# Designing a minibinder against SarZ

Our target is SarZ, a helix-turn-helix transcriptional regulator from Lactonifactor. The site is a largely helical surface that mixes basic side chains with hydrophobic ones.

Here is the target sequence, which may be one domain of the protein: MNSIDLRNEIWDYTRSITGYMGKLFKPIIDDTGLTMIQIRILLELHHTEEQTVGTIGKTIGLASGNASSMCKRLEKDGYIARCRDTLDERVVKLTLTASGIRMVREIEQAVSEKYDPYIQQQPQEELREIRCGMEKLLHLLQCLCELTPEDD

And here is our starting binder, of 93 residues: SSSWSALFRLLRAAIEAARRSGGAKEVQKFLLRLLDELSEDEDSDISFFAEDFKSVIEALEDDDDLDDEEIFDSLLSFLRSKEDEFEFIFDSQ

A model of the two together, with the target as the first chain:
Amino acid sequence: MNSIDLRNEIWDYTRSITGYMGKLFKPIIDDTGLTMIQIRILLELHHTEEQTVGTIGKTIGLASGNASSMCKRLEKDGYIARCRDTLDERVVKLTLTASGIRMVREIEQAVSEKYDPYIQQQPQEELREIRCGMEKLLHLLQCLCELTPEDD
Amino acid sequence: SSSWSALFRLLRAAIEAARRSGGAKEVQKFLLRLLDELSEDEDSDISFFAEDFKSVIEALEDDDDLDDEEIFDSLLSFLRSKEDEFEFIFDSQ
Repeated sequence: MNSIDLRNEIWDYTRSITGYMGKLFKPIIDDTGLTMIQIRILLELHHTEEQTVGTIGKTIGLASGNASSMCKRLEKDGYIARCRDTLDERVVKLTLTASGIRMVREIEQAVSEKYDPYIQQQPQEELREIRCGMEKLLHLLQCLCELTPEDD
Repeated sequence: SSSWSALFRLLRAAIEAARRSGGAKEVQKFLLRLLDELSEDEDSDISFFAEDFKSVIEALEDDDDLDDEEIFDSLLSFLRSKEDEFEFIFDSQ
């Protein structure tokens, strides 16, 4: 397998995986009344501590102005709290409210109820192989990115 | 090019035209109406894009700290980020 073949396969798999993930989660997302971006923000705040508007924007792929406005909306809707950092007032820290935590838990429960029965029936070795393959792919791509030359 | 490229070109053109005429509110109304239709698309990638864009537009409308030029910049910035993401995933060729 050469780099062109690897790139083409990654493109094909990425396209298919993205499409199926959308089909799997859309019914659950639709029931929440929130959008995918909003849910990704809440999930990220739940799983990673000490997030700011800046770090959320970078993680979600949302420009800083859009991230700021979206977080203001989520605060207005009661899902998050925004607080300026005492050491650097340009930094706006983000935390989930009680309502935000409940929403994340409801989403996680809905996913588990719908899909865990099938996943739990799969051979655990196959699930481990999938995880291992994804980790190896990520590692390979990270190493290739480190080979890209910079200005010299 | 893909149907995504045509959609992004249409949306970008509408925003730029509104910028020239000074119609930030008018373009937001136009976009929300169009995106309402796309939110019902059976293709989950299209419906998720539409729903996400709608939530960004609504957040921009609610943000009292923004002027019209900042709204136009934010709309175009969202499209640019999604165009880059979808070109990687869907290969607009």

The binder's third helix lies along target residues including K26, T35, I37 and S69, while its fourth reaches N66, L62, R15 and W11. Every structure and binding effect we discuss is computed, and none is measured.

## D to T at position 62

For our first candidate, D to T at position 62, predicted binding is essentially unaffected. The aspartate, in helix 3, forms salt bridges with the target's R73 and K76, which the neutral threonine only grazes. Those charge pairs seem dispensable, so we keep the starting design.

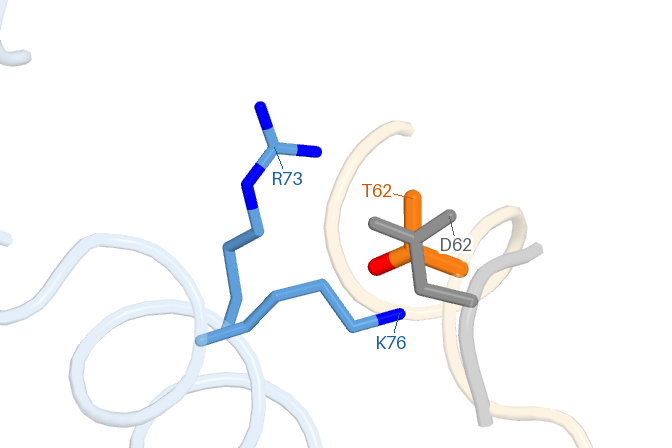
D to T at position 62 beside target R73 and K76, with the old side chain gray, the new one orange and target residues blue. The close-ups each come from a single predicted structure, whose polar contacts are dashed; the description keeps to bonds found in a majority of the models.

## E to R at position 87

Benchmarked against the best design so far, the candidate with E to R at position 87 ranks about equally for predicted binding. This helix 4 glutamate has no steady target contact, and arginine merely brushes the target's W11. The charge reversal probably sits too far out to matter, and we leave it behind.

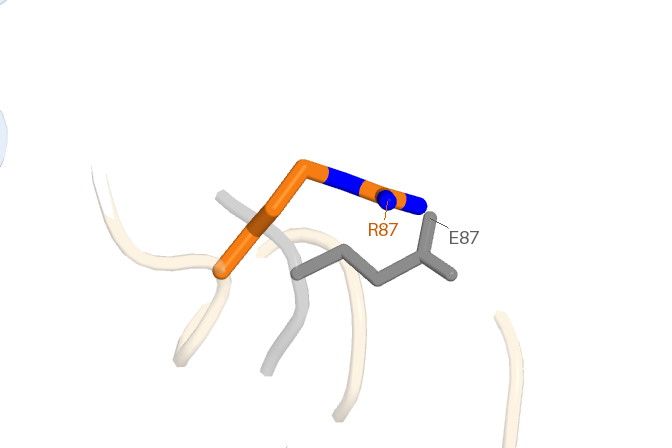
E to R at position 87, with no target residue near enough to draw.

## S to V at position 44

Once S to V at position 44 is introduced, the design becomes a tighter binder in the prediction. Serine, in helix 3, hardly reaches the target's K23 and K26, whereas valine nestles against both and against G22. Glycine leaves room on a helix surface and lysines have long hydrocarbon stems, so a compact nonpolar side chain plausibly fits well. We carry V44 forward.

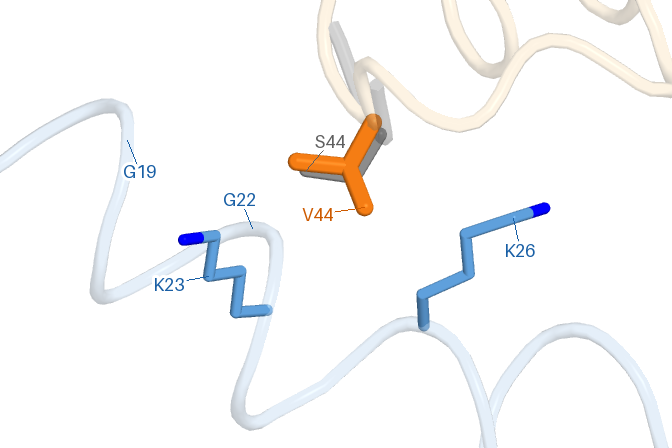
S to V at position 44, with target G19, G22, K23 and K26.

## I to F at position 89

When introduced into this binder, I to F at position 89 has little effect on predicted binding. In helix 4, isoleucine rests on the target's T14 and R15. Phenylalanine keeps T14 and meets R15 through a backbone hydrogen bond, while binder D52 loses its hydrogen bond to target T35. The ring offers no evident net gain, so isoleucine stays.

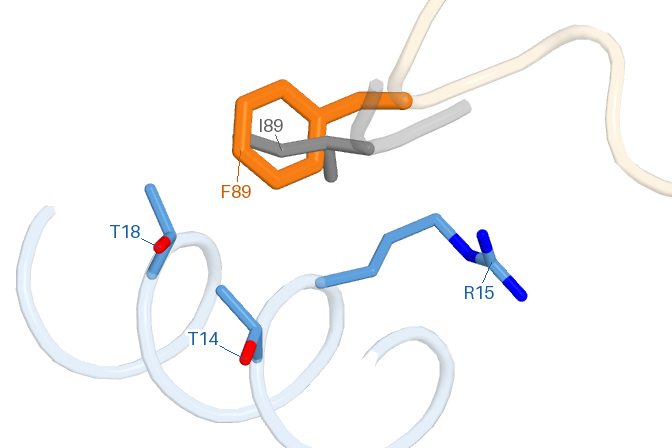
I to F at position 89, with target T14, R15 and T18.

## S to A at position 92

By the model's reckoning, the candidate with S to A at position 92 binds about as well as the best design so far. Either residue, in the binder's tail, leans on the target's W11, suggesting that the hydroxyl contributes little. We keep serine.

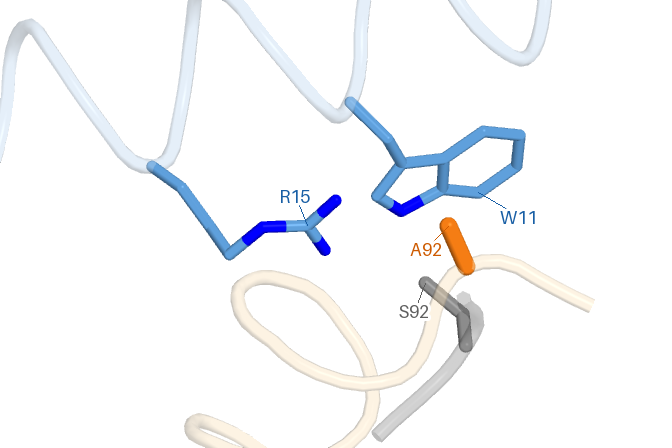
S to A at position 92, with target W11 and R15.

## F to P at position 88

In silico, F to P at position 88 should lower affinity. Phenylalanine packs against the target's W11; proline makes no lasting contact, and binder F90 also comes away from target R15. Proline removes an aromatic surface and may distort the end of helix 4, and we cannot separate those effects. F88 stays.

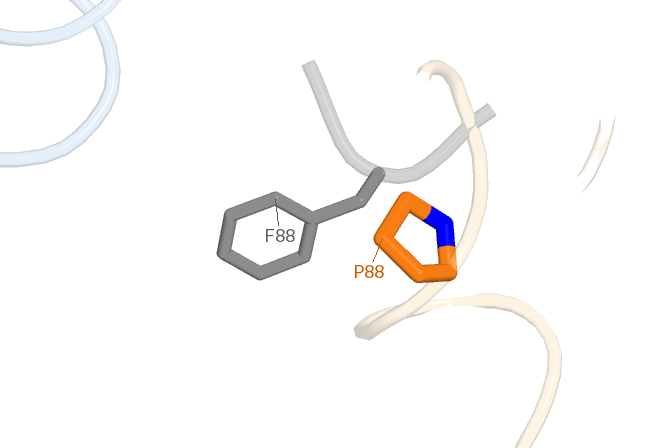
F to P at position 88, with the old binder laid onto the new pose and no target residue close enough to draw.

## D to W at position 52

With D to W at position 52, predicted binding suffers badly. This helix 3 aspartate hydrogen-bonds to the target's T35 and the backbone of M36 and I37, and packs against I37. Tryptophan trades those bonds for packing on target I37, I60 and L62.

The pose shifts as well: binder V44 slides from target G22 and K26 to G19 and Y20, binder D45 meets target R15, and binder S47 loses its bond to K26. Added hydrophobic contact apparently cannot replace the polar anchor, so we keep D52.

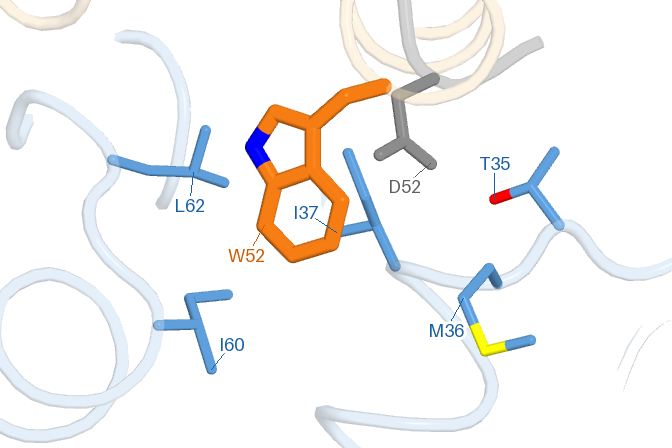
D to W at position 52, with target T35, M36, I37, I60 and L62.

## F to L at position 90

Set against the best design so far, the candidate with F to L at position 90 ranks about level for predicted binding. The helix 4 phenylalanine lies on the target's R15, and leucine lets that contact go. We keep F90, but this suggests that the proline's cost at 88 involves more than losing R15.

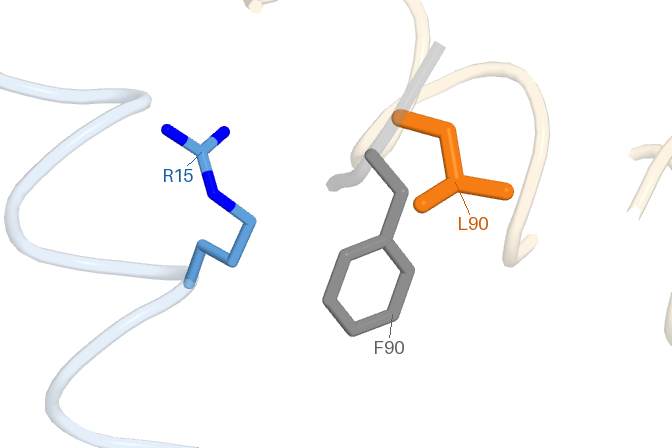
F to L at position 90, with target R15.

## D to G at position 62

Once D to G at position 62 is in place, the modelled binder is neither appreciably tighter nor weaker. Glycine gives up the salt bridges to target R73 and K76 entirely. Binder D52 also loses its bond to target T35, while binder K82 moves away from the like-charged target R40. As with threonine, the bridges look expendable, and the edit is not kept.

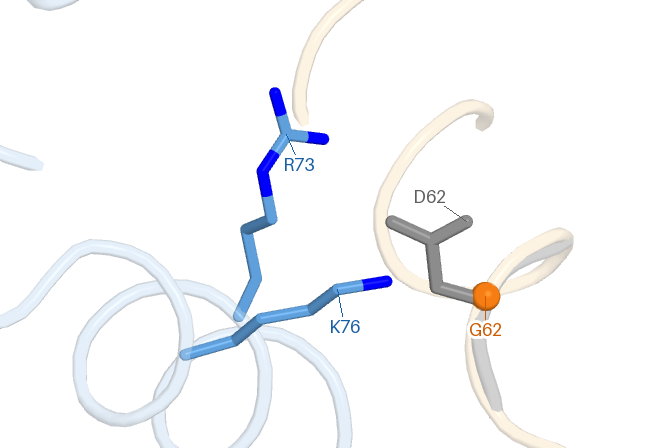
D to G at position 62, with target R73 and K76.

## D to G at position 52

In this binder, D to G at position 52 impairs predicted binding. Glycine loses the hydrogen bonds to target T35, M36 and I37 and scarcely reaches I37. Binder V44 again leaves target G22 and K26 for G19, and S47 loses its bond to K26. New packing, of binder F48 on target T18 and binder V56 on target N66, does not make up for it.

Since both a large and a tiny replacement fare worse, we can infer that aspartate's hydrogen bonds help hold helix 3 in register. D52 stays.

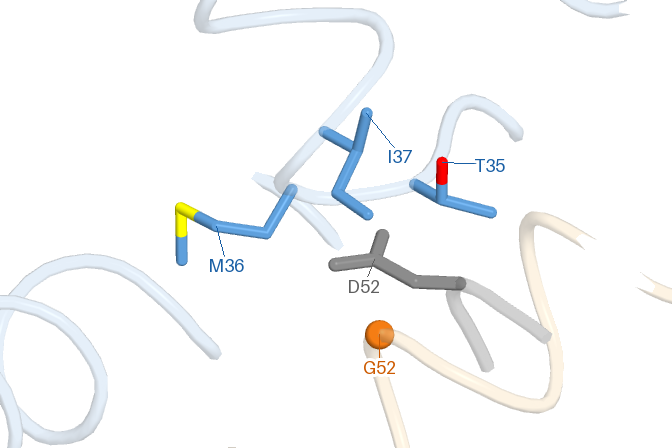
D to G at position 52, with target T35, M36 and I37.

## S to N at position 81

The model rates the candidate with S to N at position 81 about as good a binder as the best design so far. Serine, in helix 4, just grazes the target's G61, and asparagine hydrogen-bonds to its backbone. Meanwhile binder S47 and D52 lose their bonds to target K26 and T35, respectively, perhaps offsetting the gain. We keep serine.

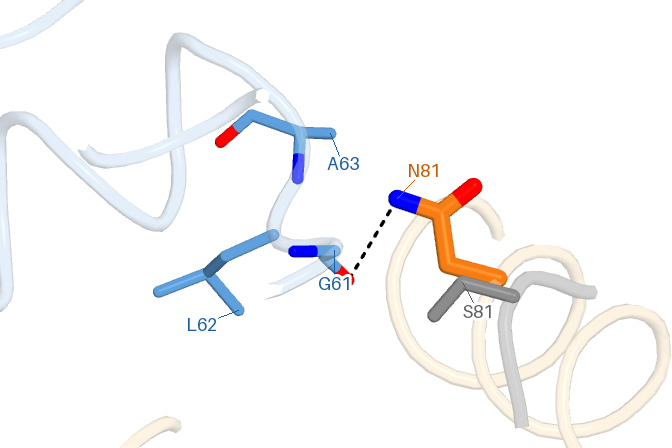
S to N at position 81, with target G61, L62 and A63.

## D to E at position 62

In silico, D to E at position 62 should leave affinity much as it is. The longer glutamate packs against target R73 and keeps that salt bridge, but drops K76. Threonine, glycine and glutamate are all tolerated, perhaps because water competes for these charges. We stay with aspartate.

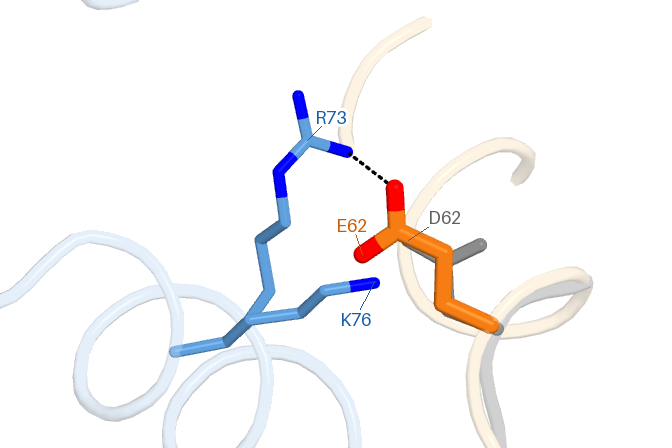
D to E at position 62, with target R73 and K76.

## A to E at position 59

As for A to E at position 59, predicted binding suffers severely. The helix 3 alanine tucks against the target's S69 and M70. With glutamate, the model finds no convincing arrangement of the complex, so we have no new contacts to read. A long, charged side chain probably cannot fit this snug spot, and we keep alanine.

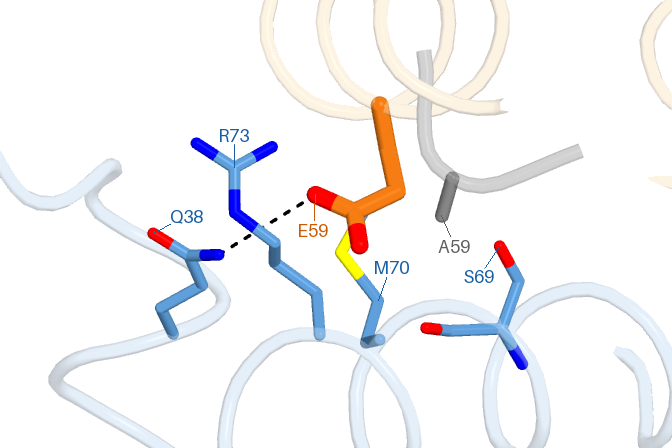
A to E at position 59, with target Q38, S69, M70 and R73.

## F to L at position 48

Benchmarked against the best design so far, the candidate with F to L at position 48 ranks higher for predicted binding. Phenylalanine, in helix 3, contacts the target's G22, K26, I29 and M36; leucine retains only G22 and K26. The bonds from binder S47 to target K26 and binder D52 to target T35 also disappear.

The contacts don't explain this gain, though a smaller side chain might seat more easily. We carry L48 forward alongside V44.

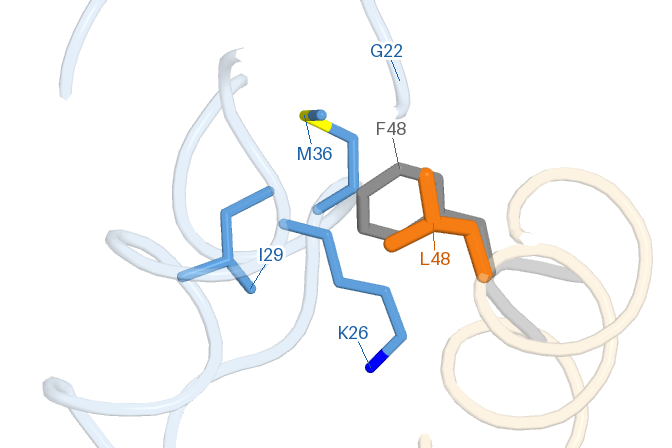
F to L at position 48, with target G22, K26, I29 and M36.

## S to N at position 74

With S to N at position 74 introduced, the design is expected to bind about as tightly as before. Both helix 4 residues make a backbone hydrogen bond to target N66, which may explain the tolerance. Asparagine adds packing on target G65, and binder D52 regains its bond to target T35, without clear benefit. Serine stays.

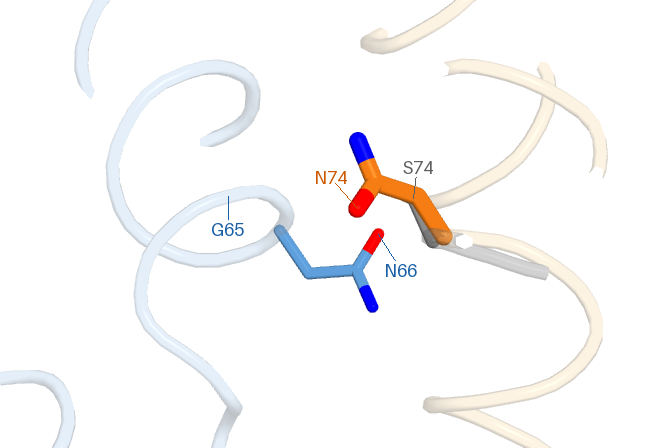
S to N at position 74, with target G65 and N66.

## S to A at position 55

Introducing S to A at position 55 has little effect on predicted binding. In helix 3, serine both touches and hydrogen-bonds to target T35, while alanine only touches it. Binder E51 now packs against T35 and D52 bonds to it, perhaps compensating, while binder F78 leaves target I37. We keep serine.

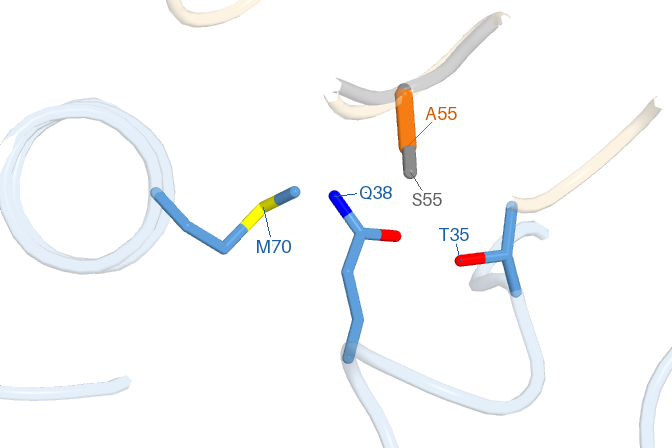
S to A at position 55, with target T35, Q38 and M70.

## What this target wants

The best design overall carries S to V at position 44 and F to L at position 48. It has a confidently modelled interface and is predicted to bind better than the start.

Here is its sequence: SSSWSALFRLLRAAIEAARRSGGAKEVQKFLLRLLDELSEDEDVDISLFAEDFKSVIEALEDDDDLDDEEIFDSLLSFLRSKEDEFEFIFDSQ

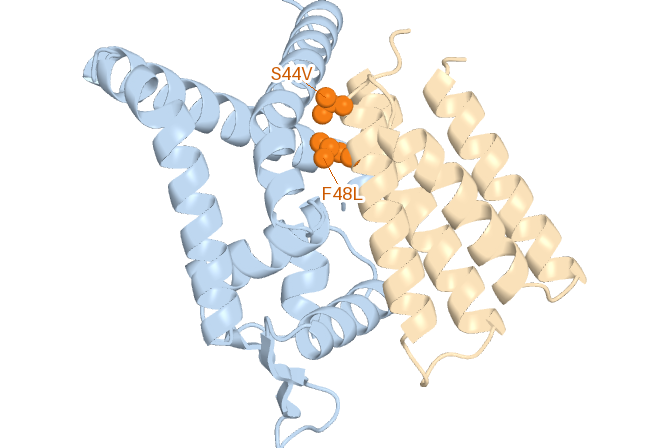
The final complex, with the target pale blue, the binder pale orange and the side chains that differ from the start as orange spheres.

The predictions favor aliphatic side chains against the target's G22 and K26, with valine at binder position 44 and leucine at 48. They favor aspartate at 52, bonded to the backbone of target M36 and I37; its bond to T35 comes and goes with little apparent consequence. They also favor a small alanine at 59 against target S69 and M70, and phenylalanine at 88 against target W11.

Binder positions 55, 62, 74, 81, 87, 89, 90 and 92 tolerate the replacements tried. Binder E51 pairs with target K26, and binder D63 and D65 with target K72, but these bridges remain untested. What the predictions warn against is tryptophan or glycine at 52, glutamate at 59 and proline at 88.